Designing a minibinder for a DUF3077 domain-containing protein

The target is a DUF3077 domain-containing protein with this sequence: MKKIVPDPPSSPSKTFGTCQSSHPPLFSVRADVHAEDALVHAVLLLRGIHDTVDHYCQHLAEEPGRGMLWSVMHSAETAKALVEGLLDSMTAKAVS

The binder, 91 residues long, starts as: SNNIKKLIAAIIEAILGGILVMLLKEGQDEEEVEKKMDELIEKAKKGEFEEVLKEAIKILKEEKKKKSSKFVELLISILEALLKFVKLLKN

The site is helical and spans target residues A35 to C57 and V72 to T91. It mixes nonpolar side chains, such as L39, V43 and L46, with charged ones, such as E36, K80 and E84. The binder meets it with helices 1 and 4. Every structure and outcome here is computed, and none is measured. Each variant is compared with the working design, the best so far, which at first is the starting sequence.

1. Binder I4 rests against target A35, E36 and L39, and binder L7 against E36, L39 and V40. Would I4N with L7V hurt the binder's grip? Yes, binding is predicted to weaken. No reliable bound arrangement emerges. A polar asparagine and a shorter valine probably cover target L39 less well, though neither replacement can be blamed alone.

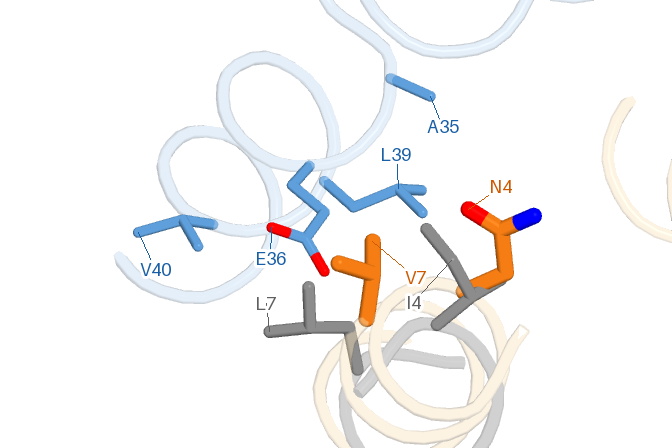
I4N and L7V near target A35, E36, L39 and V40, with old side chains gray, new ones orange and target residues blue. Each close-up shows one of several predicted models, with close polar atoms joined by dashes; some don't hold up in repeat predictions, and the text doesn't count them.

2. On helix 4, binder L74 lies against target A76, E77 and K80. Is L74Q worth making? Probably not; binding is predicted to fall. The binder's placement becomes uncertain. Despite the charges nearby, leucine may suit this spot because alanine and the stems of the charged side chains offer nonpolar surface.

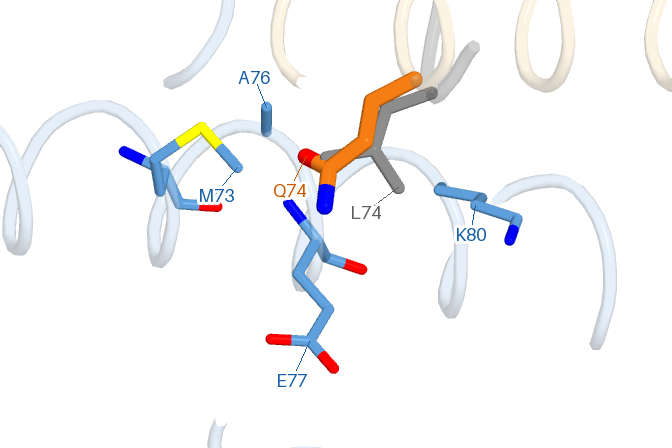
L74Q beside target M73, A76, E77 and K80.

3. L74A shortens that same leucine to a methyl side chain. True or false: this variant binds less tightly than the working design? True, according to the prediction. Its contacts cannot be assigned with confidence. Alanine presumably lacks the reach, suggesting that being nonpolar is not enough here.

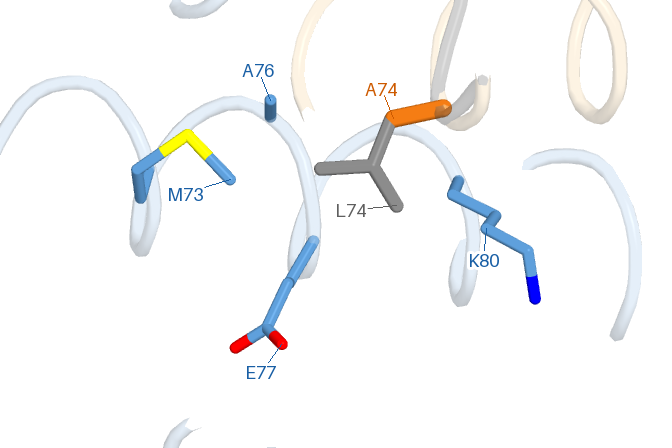
L74A beside target M73, A76, E77 and K80.

4. Binder I78 touches target A79 and K80. Which word fits binding after I78Q, stronger or weaker? Weaker is the prediction. The variant has no dependable position on the target, perhaps because burying an amide without hydrogen-bond partners is costly.

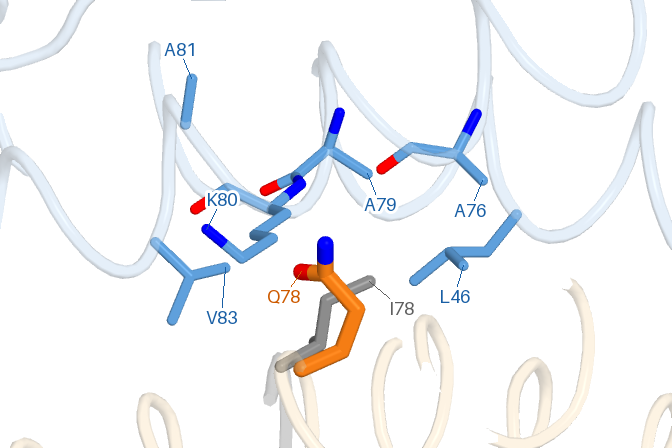
I78Q among target L46, A76, A79, K80 and V83.

5. Binder S77 also lies against target K80. What does S77L do to the strength of the complex? It is predicted to weaken it. Where the leucine would sit is unresolved, but a small polar residue may fit better beside this lysine.

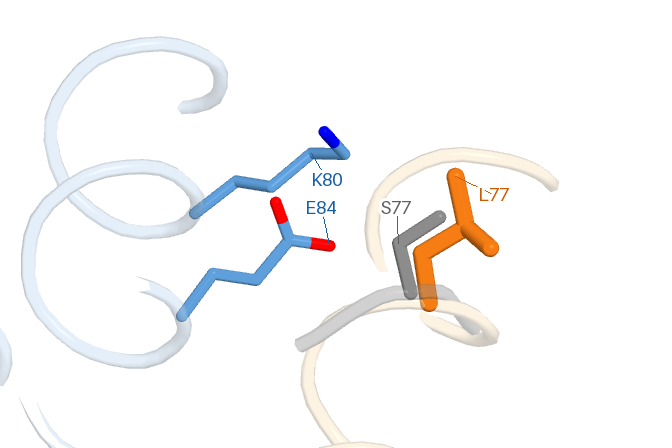
S77L near target K80 and E84.

6. Binder N3 hydrogen-bonds to target E36, and binder A81 touches target E84. Up, down or flat: binding after N3S with A81F? Down, as modelled. No trustworthy contacts emerge. Serine may fall short of E36, or phenylalanine may crowd the interface; the pair leaves this open.

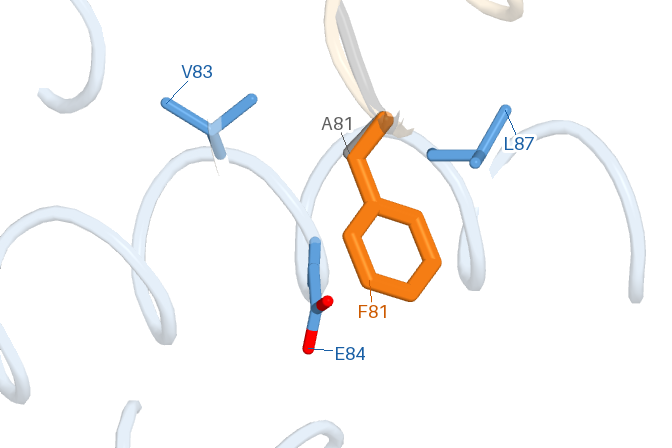
A81F near target V83, E84 and L87.

7. L7V returns, trimming the leucine by target E36, L39 and V40, while L74Y puts a ring by A76, E77 and K80. Would this variant hurt the grip? Yes, weaker binding is expected. The bound geometry is unclear, and either replacement could be responsible, though no alternative to L74 has helped so far.

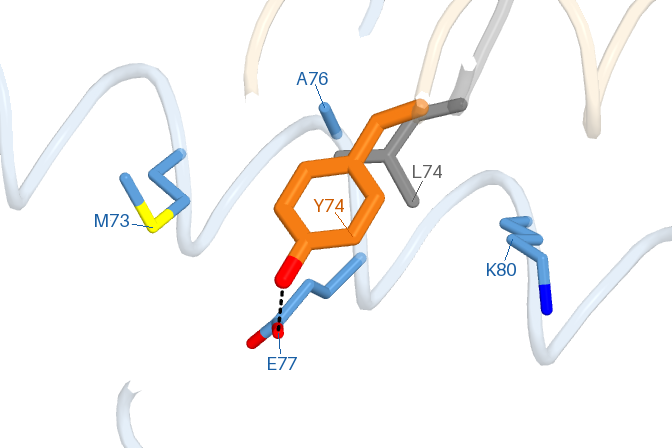
L74Y beside target M73, A76, E77 and K80.

8. Binder I11 nestles among target L39, V43 and L46. Is I11Y worth it? Probably not; a loss of binding is predicted. The binder cannot be placed reliably. Tyrosine's bulk and hydroxyl plausibly fit this hydrocarbon patch poorly.

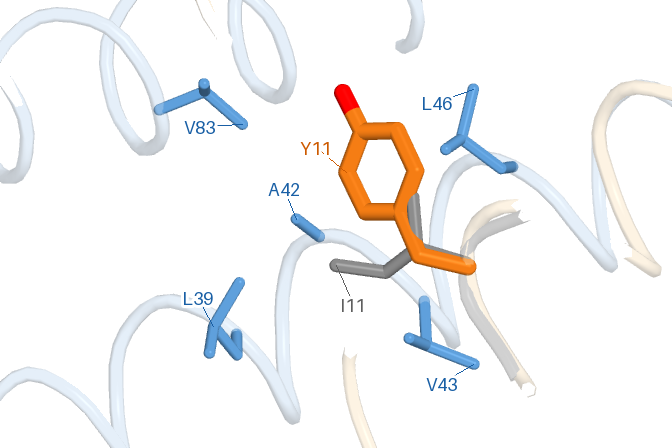
I11Y among target L39, A42, V43, L46 and V83.

9. Binder L88 leans on target M90, which binder L89 only grazes. True or false: L88S with L89A binds less tightly than the working design? True, as computed. The new contacts are uncertain. Losing nonpolar cover over M90 is a reasonable explanation, but the two effects are not separated.

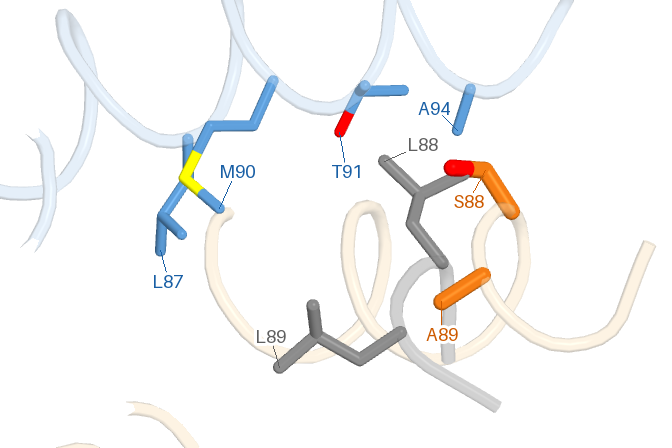
L88S and L89A near target L87, M90, T91 and A94.

10. N3K puts a positive charge where the binder's asparagine hydrogen-bonds to target E36. Stronger or weaker? Neither; predicted binding is about equal. Lysine lies against E36 and forms a salt bridge, which may merely repay the lost hydrogen bond. The starting sequence remains the working design.

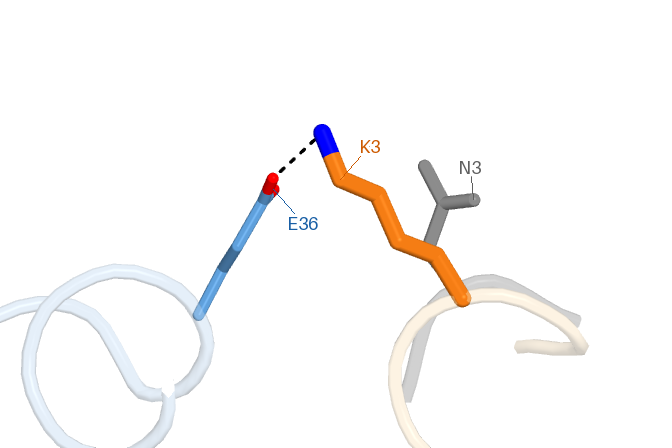
N3K beside target E36.

11. N3R replaces the same partner of target E36, while M22L changes a helix 1 residue with no steady target contact. What do they do to the complex? They are predicted to strengthen it greatly, and both enter the working design. R3 rests on E36 and forms a salt bridge; L22 makes no lasting contact. Since lysine also makes that bridge, charge alone seems insufficient. Arginine's broader hydrogen-bonding group, an effect of L22 within the binder, or both may contribute.

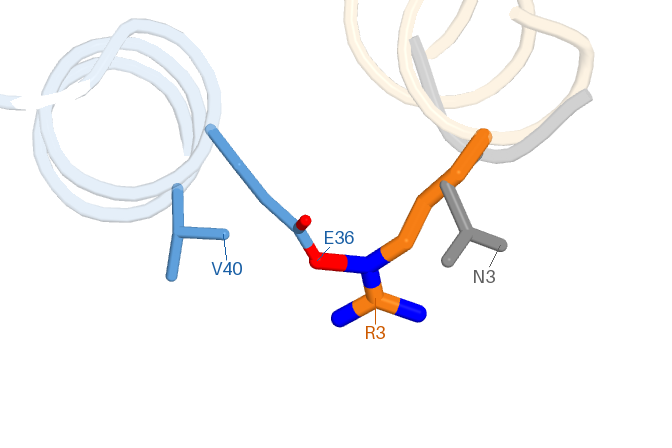
N3R near target E36 and V40.

12. Binder A81 sits against target E84. Does binding go up, go down or stay flat after A81L? It is predicted to go far down. No convincing complex emerges. Together with the variant containing A81F, this suggests little room for a large side chain.

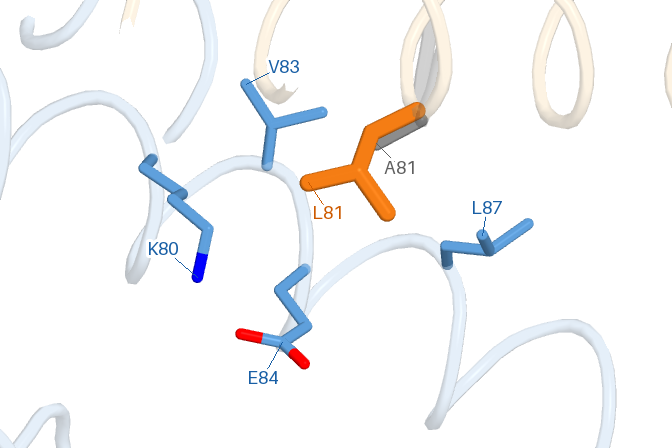
A81L near target K80, V83, E84 and L87.

13. Binder I11 now touches target L39, A42, V43 and L46. Would I11K hurt the grip? Yes, predicted binding weakens sharply. The binder's position is again in doubt. Burying a charge among nonpolar residues is probably expensive, and the tyrosine result likewise points to a preference for compact hydrocarbon.

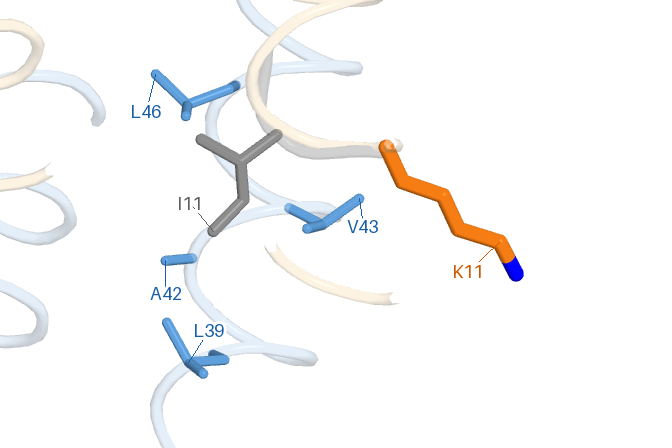
I11K among target L39, A42, V43 and L46.

14. Binder V21 contacts target V53, D54 and C57. Is V21L worth making? Probably, yes. A gain in binding is predicted, and the replacement is kept. Curiously, L21 has no steady target contact. Binder I19 instead meets target L46, I49 and H50, while binder A14 loses target R47 and binder L74 loses target M73. A shift in how helix 1 sits may help; the leucine's own contacts do not explain the gain.

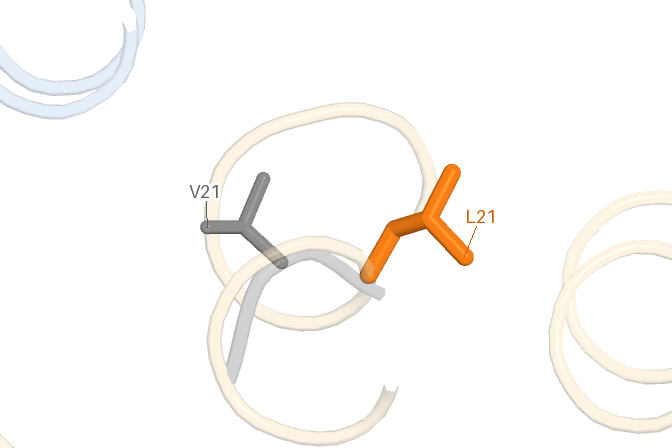
V21L, with the old binder laid onto the new pose and no target residue close enough to draw.

15. Binder G18 only brushes target H50. True or false: the G18I variant binds less tightly than the working design? False; it is predicted to bind more tightly and is carried forward. I18 lies against target I49 and H50. Binder L21 now reaches target H50, V53 and D54, while binder I19 gives up its recent contacts. Isoleucine probably fills space that glycine leaves empty, and may also steady the helix.

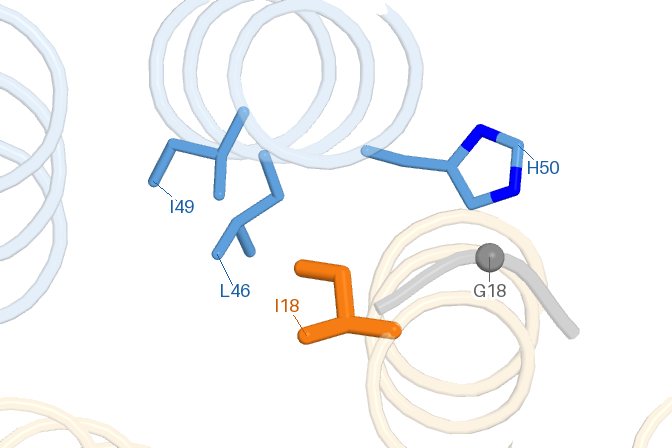
G18I near target L46, I49 and H50.

16. Binder L75 makes only glancing contact with target L46. Is binding stronger or weaker with L75P? Weaker, as modelled. Proline has no steady target contact, binder K70 loses target M73, and binder F71 loses target I49 and A76. Lacking a backbone amide hydrogen, proline probably distorts helix 4 and displaces these neighbours.

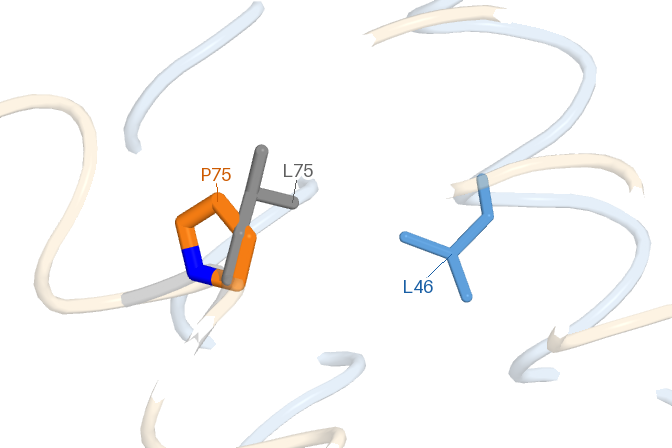
L75P near target L46.

17. Binder F71 fits among target I49, V72, M73 and A76. What does F71W do to the strength of the complex? It is expected to weaken it. Tryptophan keeps only the M73 contact, suggesting that its larger ring cannot settle where phenylalanine does.

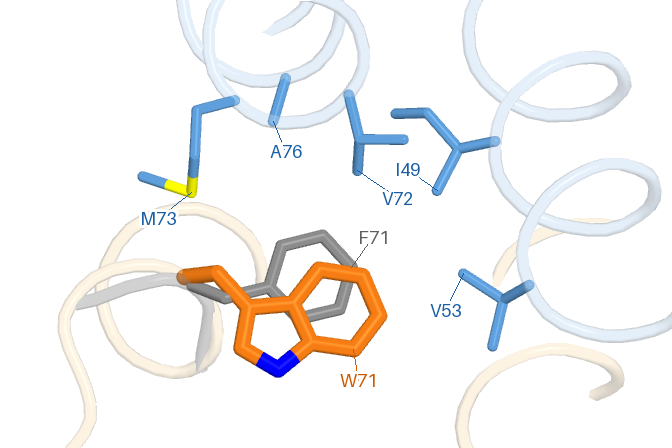
F71W among target I49, V53, V72, M73 and A76.

The best design overall is variant 15, which carries N3R, G18I, V21L and M22L. Its interface is confidently modelled, and it is predicted to bind far better than the start. Its sequence is: SNRIKKLIAAIIEAILGIILLLLLKEGQDEEEVEKKMDELIEKAKKGEFEEVLKEAIKILKEEKKKKSSKFVELLISILEALLKFVKLLKN

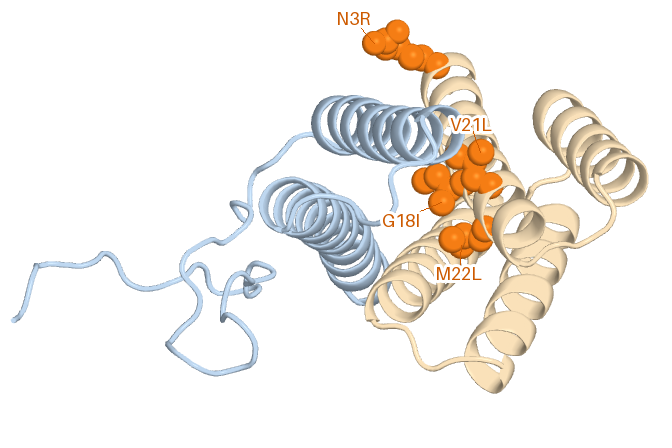
The final complex, with the target pale blue, the binder pale orange and the side chains changed from the start as orange spheres.

So what does this target want from a binder? Along helix 1, the predictions favor an aliphatic stripe: I4, L7 and I11 around target L39, with I11 extending to V43 and L46, then I18 against target I49 and H50, and L21 by V53. They also favor R3 opposite target E36 together with binder L22, although the share of each is unknown.

Along helix 4, they favor phenylalanine at 71, leucine at 74 and isoleucine at 78, covering the target around M73, A76 and K80, with small side chains at binder positions 77 and 81. Binder L82, F85 and L88 continue the nonpolar face toward target M90, though none is tested alone.

The predictions argue against polar or charged replacements in these nonpolar contacts, shortening the interface leucines, larger rings at 11 or 71, added bulk at 77 or 81, and proline within helix 4. Extra hydrocarbon appears to help only where there is room for it, as at binder positions 18 and 21.